Mutating a nanobody against a Treponema DUF261 domain-containing protein

Target, the DUF261 domain-containing protein from Treponema: MSKQDTIPKESRQRIMKNLGEYGCYFLSLVHMAERITGKRIDAVEVFVRVLEKKWVDEEATLLDPASVLGYMTGLNFTVRKDSEQYLPRQNEYEILQFVNGSYTHFVVGDGKGYVSYDPLGNSRTVAQGKCMGKRIFTQM

Starting nanobody, numbered sequentially along the chain: DVQLVESGGGLVQPGGSLRLSCAASESSFSKYFYAWYRQGPGEQRELVAVILPEGNAGYADSVKGRFTISRDNAKNMVYLLMSNLRPEDTAVYYCNRVLSKPWGQGTQVTVSS

Structure prediction before any mutation:
């Protein structure tokens, strides 16, 4: 699955501009939801709902990523932080947090130690940075 | 650098209509998401409506079907057409770029018989 074919480039740029560093987290969740459901998801429509539900605060912090994923999939999730060495189990999905200097970037992992989707394509933060941990989404 | 000036508020009877306007002075207006928010007496500011650069809109459940947000990218304007107004719509209404600070002064809407 191509990293950029799921969410239109113009939509990614607008969402990233409005969400700052959490734009890539949000876009990674949309991609994950598309993988889980097998359906295309309108990232812009979901973003409007995230704003309406206040799952993001005025500082653009994504307050409730499990609810965002739950909304898109119709399923229930919990989320936790875990080390970069943790390998997700069958009912788990992973978001990787990379850091390069002052930049933080979130991407989707393949569960085997590699990046499966980067909202920015081949980001410098992934290429030159370090994975500092994971967000593990557990389907209930 | 950016200023957002709300106007068009006033006193209106229940069932009435008003159109709010928001003038933005920024060079990248056409690229941003804009929204109307409101704050009633003693309440938290809440989202009312949001409009995307391409014109897609979203609404809080309390105003769906009664309010319409629109934008004019050529004039750097955002509008909120409010119809079938109710007393609970009484609030100061603010326009802002989504997830941005600072807030303007707002425009007062009062719905009372």
């Amino acid at each position: 699955m191509s990293k950029q074919d799921t969410i239109p480039k113009e939509s990614r740029q607008r969402i990233m501009k409005n969400l700052g560093e959490y734009g890539c987290y949000f876009l990674s969740l949309v991609h994950m939801a598309e993988r889980i459901t097998g359906k295309r998801i309108d990232a812009v429509e979901v973003f409007v709902r995230v704003l309406e539900k206040k799952w993001v605060d005025e500082e653009a912090t994504l307050l409730d990523p499990a609810s965002v994923l739950g909304y898109m999939t119709g399923l229930n999730f919990t989320v936790r932080k875990d080390s970069e060495q943790y390998l997700p189990r069958q009912n788990e999905y992973e978001i990787l947090q990379f850091v390069n200097g002052s930049y933080t970037h979130f991407v989707v992992g393949d569960g085997k130690g590699y990046v499966s989707y980067d909202p920015l394509g081949n980001s410098r933060t992934v290429a030159q940075g370090k994975c500092m941990g994971k967000r593990i989404f557990t389907q209930m | 650098d950016v200023q957002l000036v709300e106007s068009g508020g006033g006193l209106v009877q229940p069932g009435g209509s008003l159109r709010l306007s928001c003038a933005a002075s920024e060079s990248s207006f056409s690229k941003y998401f804009y929204a109307w928010y409101r704050q009633g007496p003693g309440e938290q500011r809440e989202l009312v409506a949001v409009i995307l650069p391409e014109g897609n809109a979203g609404y809080a459940d309390s105003v769906k079907g009664r309010f319409t947000i629109s934008r004019d990218n050529a004039k750097n304007m955002v509008y909120l057409l409010m119809s079938n107004l109710r007393p609970e719509d009484t609030a100061v209404y603010y326009c802002n770029r989504v997830l941005s600070k600072p807030w303007g002064q707002g425009t007062q809407v009062t719905v009372s018989s």

All structures and outcomes here are model-based predictions, and none has been tested experimentally.

1. Q: Glu54Asp in the nanobody's CDR2 would impair recognition of the target. True? A: True, predicted recognition is poorer than for the parent, the best design so far. Glu54 forms a salt bridge with target Arg14. Aspartate keeps the charge but may be too short, though the variant has no reliable pose to check. The starting sequence remains the parent.

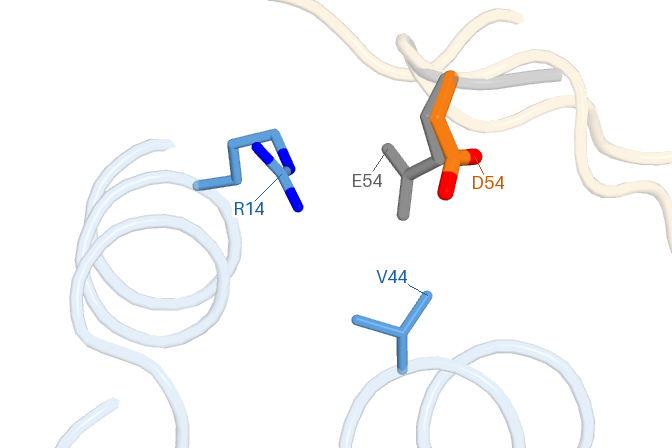
Glu54Asp overlaid on the parent's pose near target Arg14 and Val44, with the old side chain gray, the new one orange and target residues blue. The close-ups each come from a single predicted structure, whose polar contacts are dashed; the text follows the consensus of the predictions, so the two can differ.

2. Q: Is Phe33Leu with Glu54Gln affinity-enhancing, affinity-reducing or neutral? A: Affinity-reducing, by prediction. In CDR1, Phe33 lies against target Arg14, Asn18 and Phe47. Leucine removes its ring while glutamine removes the charge facing Arg14. Either could matter, and the variant cannot be placed with confidence.

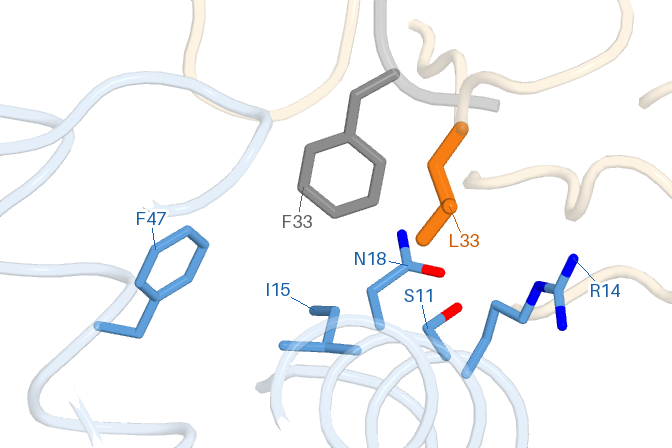
Phe33Leu with target Arg14, Ile15, Asn18 and Phe47.

3. Q: Could you tell me how binding shifts, if at all, with Gly58Ala and Val98Leu? A: Predicted binding shifts sharply downward. Gly58 in CDR2 grazes target Val48, and Val98 in CDR3 rests on target Phe47 and Leu51. Both mutations add bulk and might crowd the interface, but no dependable pose emerges.

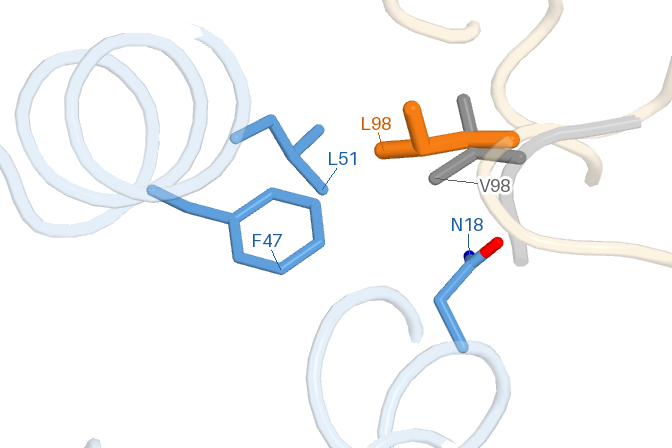
Val98Leu overlaid on the parent's pose near target Asn18, Phe47 and Leu51.

4. Q: Where does Gly58Val with Leu99Pro land relative to the parent? A: Below it in the predictions. Leu99 in CDR3 contacts target Leu51, Val56 and Ala60. Proline could disturb that loop, and valine may fit poorly in place of glycine. The pose is too uncertain to tell.

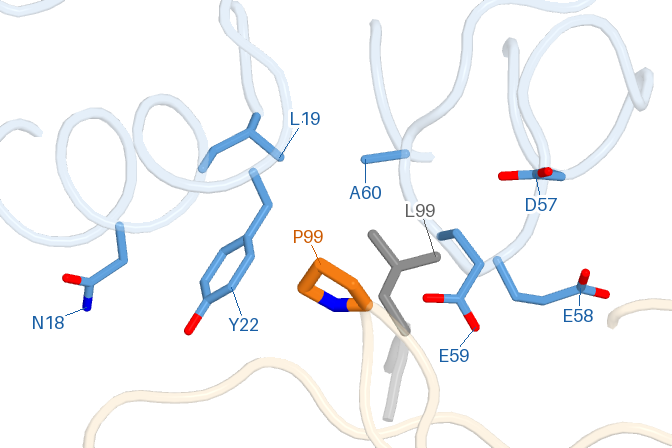
Leu99Pro with target Asn18, Leu19, Glu58 and Ala60.

5. Q: I wonder how Phe33Leu with Gly58Val affects recognition of the target. A: Predicted recognition suffers greatly, with no trustworthy pose. Both mutations have appeared in other lower-ranked designs, but never alone, so their effects cannot be separated.

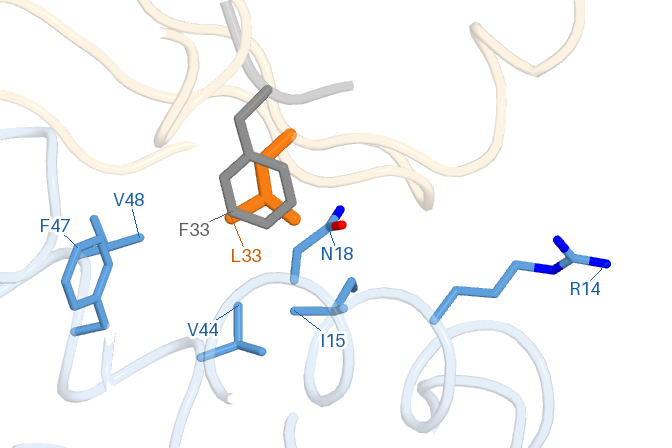
Phe33Leu with target Arg14, Asn18, Val44 and Phe47.

6. Q: Lys31Tyr in CDR1 would impair recognition. True? A: Not true; predicted recognition stays about steady. Lysine only brushes target Arg14, whereas tyrosine leans on target Lys17. Binder Arg45 gains a salt bridge to target Glu58, while binder Val50 leaves target Val48. Gains and losses may offset, and the parent is unchanged.

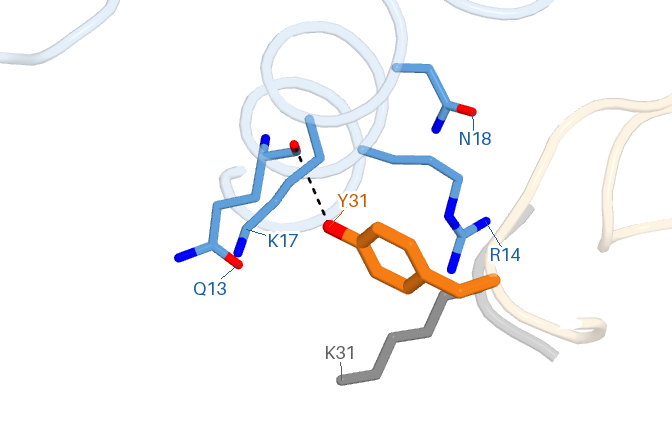
Lys31Tyr with target Arg14, Lys17 and Asn18.

7. Q: How would you classify Ser28Asp with Leu99Phe: affinity-enhancing, affinity-reducing or neutral? A: Affinity-enhancing in the model, so this becomes the parent. Phe99 keeps leucine's contacts and adds target Asn18, Leu19, Phe47 and Glu58, suggesting that the larger ring fills this partly hydrophobic patch better. In CDR1, Ser28 has no stable contact, while Asp28 just reaches the oppositely charged target Lys17. Either mutation may contribute.

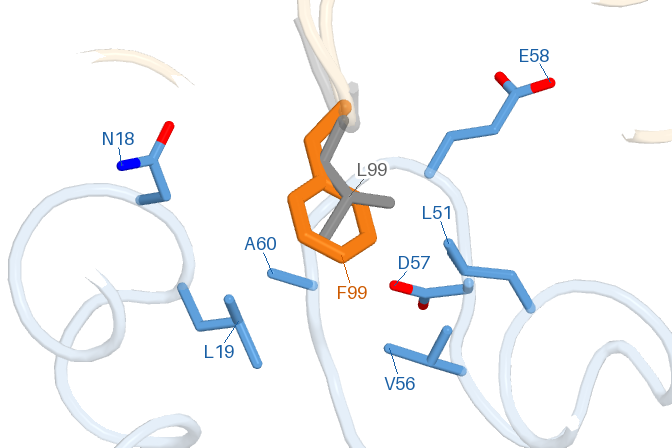
Leu99Phe with target Asn18, Leu19, Leu51, Val56 and Ala60.

8. Q: How does binding shift, if at all, with Lys31Asn? A: Predicted binding shifts strongly upward, and the mutation is carried forward. Lys31 rests against target Lys17. Asn31 keeps that contact, hydrogen-bonds to target Arg14 and makes a backbone hydrogen bond with target Asn18. A short, neutral amide probably suits this positive patch better than lysine's like charge or tyrosine's bulk.

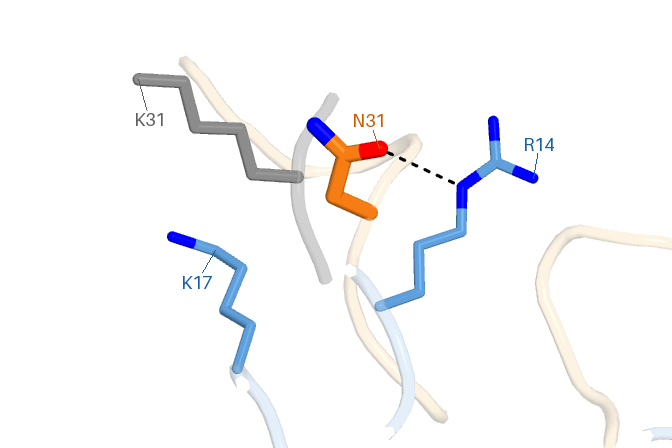
Lys31Asn with target Arg14 and Lys17.

9. Q: Where does Asp28Glu with Phe99Leu land relative to the parent? A: Far below it, by prediction. In this parent Asp28 forms a salt bridge with target Lys17, and glutamate preserves it. Leu99 retains target Leu19 and Ala60 but loses Asn18, Val56 and Glu58, making the missing ring the likelier cause.

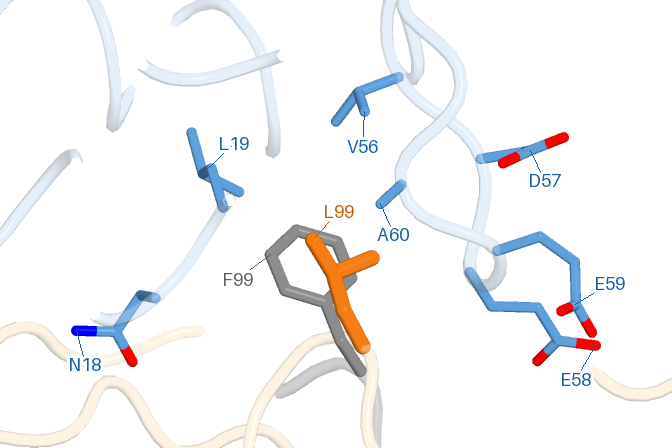
Phe99Leu with target Asn18, Leu19, Val56, Glu58 and Ala60.

10. Q: Could you help me understand the effect of Asn31Lys with Phe99Leu on recognition? A: Modelled recognition suffers badly. Lys31 gives up asparagine's hydrogen bonds and only skims target Arg14 and Asn18, while Leu99 no longer reaches target Asn18 or Glu58. Both reversions probably contribute.

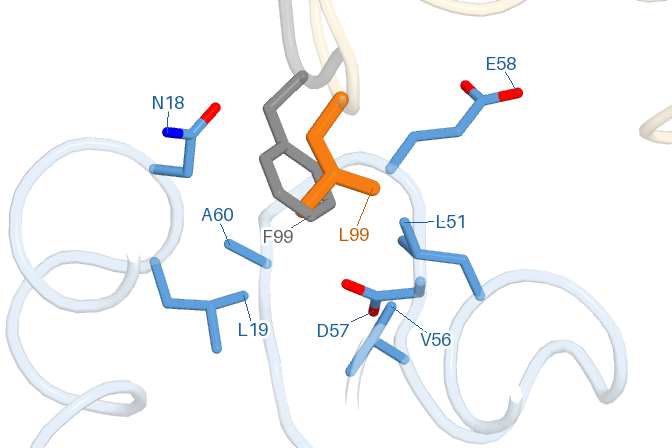
Phe99Leu with target Asn18, Leu19, Leu51, Val56 and Glu58.

11. Q: Tyr32Val with Phe33Tyr, both in CDR1, would impair recognition. True? A: Not true; predicted recognition is about the same, and the parent stays. Val32 loses tyrosine's contact with target Lys17, and binder Asn31 sheds some contacts. Tyr33 still lies against target Asn18 and Phe47, so keeping an aromatic ring here may be enough.

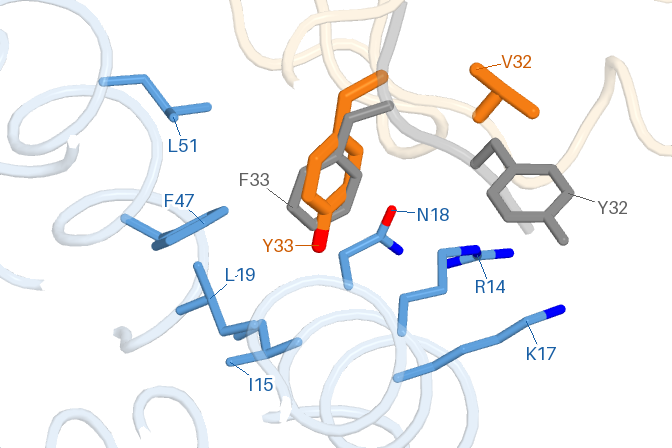
Tyr32Val and Phe33Tyr with target Arg14, Lys17, Asn18 and Phe47.

12. Q: Is Phe33Ser with Leu52Met affinity-enhancing, affinity-reducing or neutral? A: Strongly affinity-reducing in the model. Ser33 hydrogen-bonds to target Asn18 but loses the ring's packing against Ile15 and Phe47. In CDR2, Met52 trades leucine's contact with target Val48 for Val44 and Phe47. Losing the ring is a plausible cause, though it is not isolated.

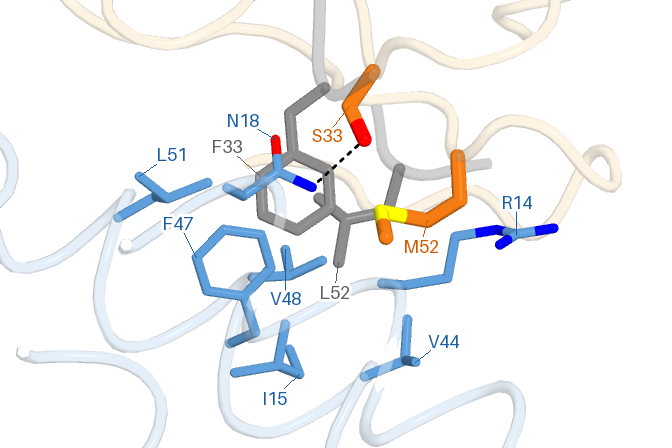
Phe33Ser and Leu52Met with target Ile15, Asn18, Val44, Phe47 and Val48.

13. Q: Could you tell me how binding shifts, if at all, with Ser30Asn and Pro53Ile? A: Predicted binding holds about level, so neither is kept. Position 30 in CDR1 grazes target Arg14 either way. In CDR2, Ile53 keeps proline's contact with Arg14 and adds target Val44, but binder Glu54 loses its salt bridge. The added packing may compensate.

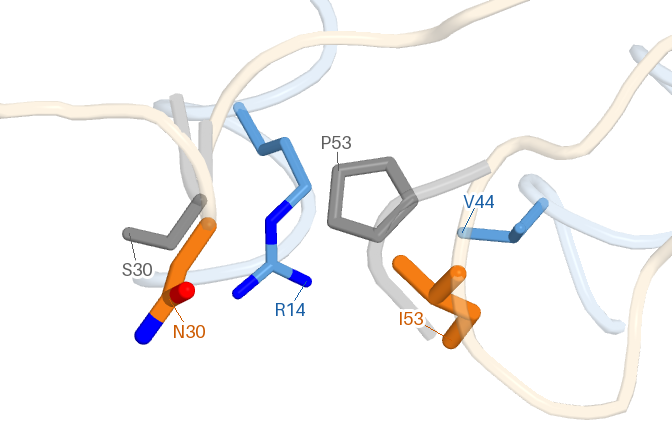
Ser30Asn and Pro53Ile with target Arg14 and Val44.

14. Q: Where does Tyr32Phe with Tyr59Leu land relative to the parent? A: Below it in the predictions. Phe32 contacts target Lys17 as tyrosine does. In CDR2, Leu59 loses Tyr59's backbone hydrogen bond to target Glu52 and hardly meets that residue. Leucine has the same backbone groups, so a local shift may be responsible.

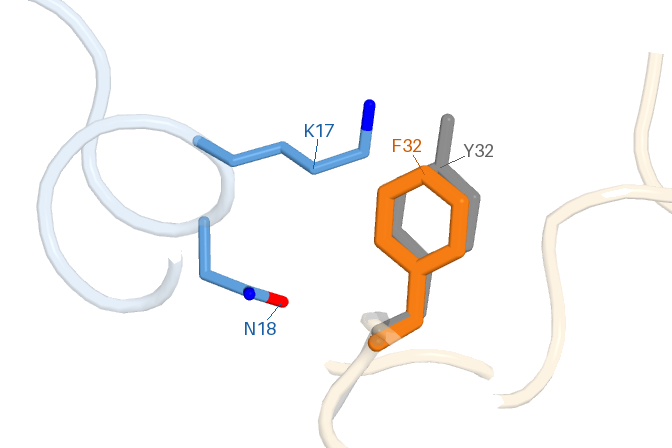
Tyr32Phe with target Lys17 and Asn18.

15. Q: I wonder how Phe33Leu with Gly58Val affects recognition in the current parent. A: Predicted recognition again suffers greatly, and the pose is unreliable. Here Phe33 contacts target Ile15, Asn18 and Phe47, while Gly58 sits near target Val48, Arg49 and Glu52. The mutations gained since design 5 do not rescue this pair.

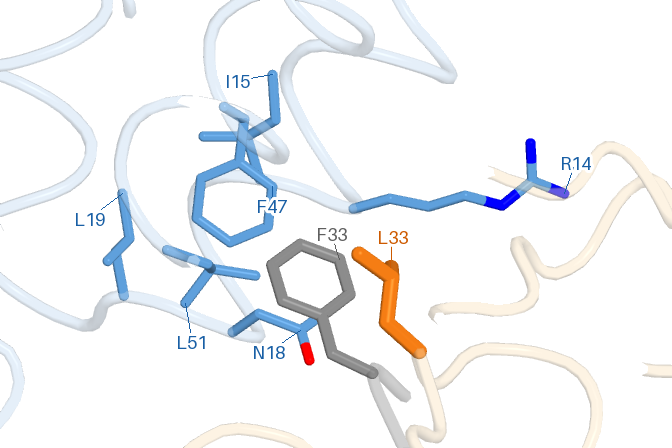
Phe33Leu with target Ile15, Asn18, Leu19 and Phe47.

16. Q: Leu52Gly with Tyr59Gly would impair recognition. True? A: Not true; predicted recognition improves, giving a new parent. Gly52 gives up most of leucine's contact with target Val48, but binder Phe33 now reaches target Val44 and Val48. Gly59 preserves the backbone hydrogen bond to target Glu52. Trimming CDR2 may let the ring settle against the helix, though neither mutation is tested alone.

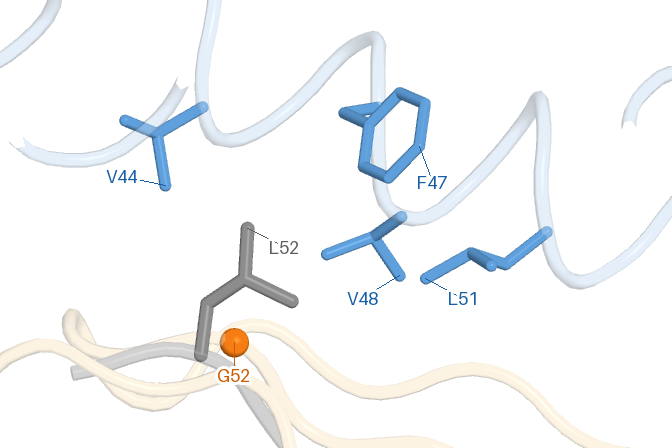
Leu52Gly with target Val44, Phe47, Val48 and Leu51.

17. Q: Is Asp28Ile with Phe99Ser affinity-enhancing, affinity-reducing or neutral? A: Strongly affinity-reducing, by prediction. Ile28 cannot form the salt bridge to target Lys17. Ser99 hydrogen-bonds to the target backbone at Asn18 and Glu58 but abandons the packing against Leu19, Phe47, Leu51, Val56 and Ala60. The new polar contacts apparently cannot make up for these losses.

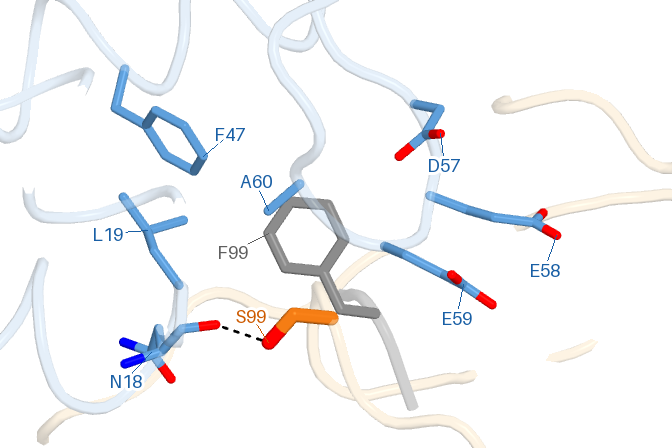
Phe99Ser with target Asn18, Leu19, Phe47, Glu58 and Ala60.

Design 16 is the best overall, carrying Ser28Asp, Lys31Asn, Leu52Gly, Tyr59Gly and Leu99Phe. It is predicted to be far better than the start, with a confidently modelled interface.

Final nanobody: DVQLVESGGGLVQPGGSLRLSCAASESDFSNYFYAWYRQGPGEQRELVAVIGPEGNAGGADSVKGRFTISRDNAKNMVYLLMSNLRPEDTAVYYCNRVFSKPWGQGTQVTVSS

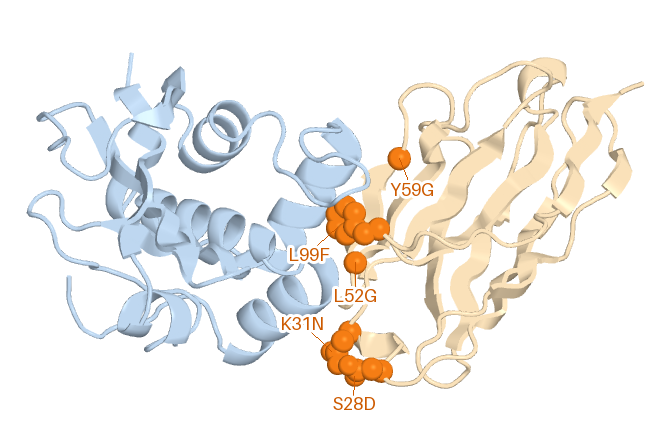
The final complex, with the target pale blue, the binder pale orange and side chains that differ from the start as orange spheres.

Against this target, the predictions favor aromatic rings at binder positions 33 and 99. Phenylalanine at 33, or perhaps tyrosine, covers the helical surface around target Asn18 and Phe47, while phenylalanine at 99 spans target Leu19, Leu51, Val56 and Ala60. Facing the positive target Arg14 and Lys17, they favor neutral, hydrogen-bonding asparagine at 31, the clearest single gain, along with an acidic residue at 28 and glutamate over aspartate at 54. In CDR2 they favor glycines at 52 and 59 together, with the backbone bond to target Glu52 preserved.

They argue against lysine at 31, smaller nonaromatic side chains at 33 or 99, and anything larger than glycine at 58, although the evidence for 33, 58 and 99 comes entirely from paired mutations.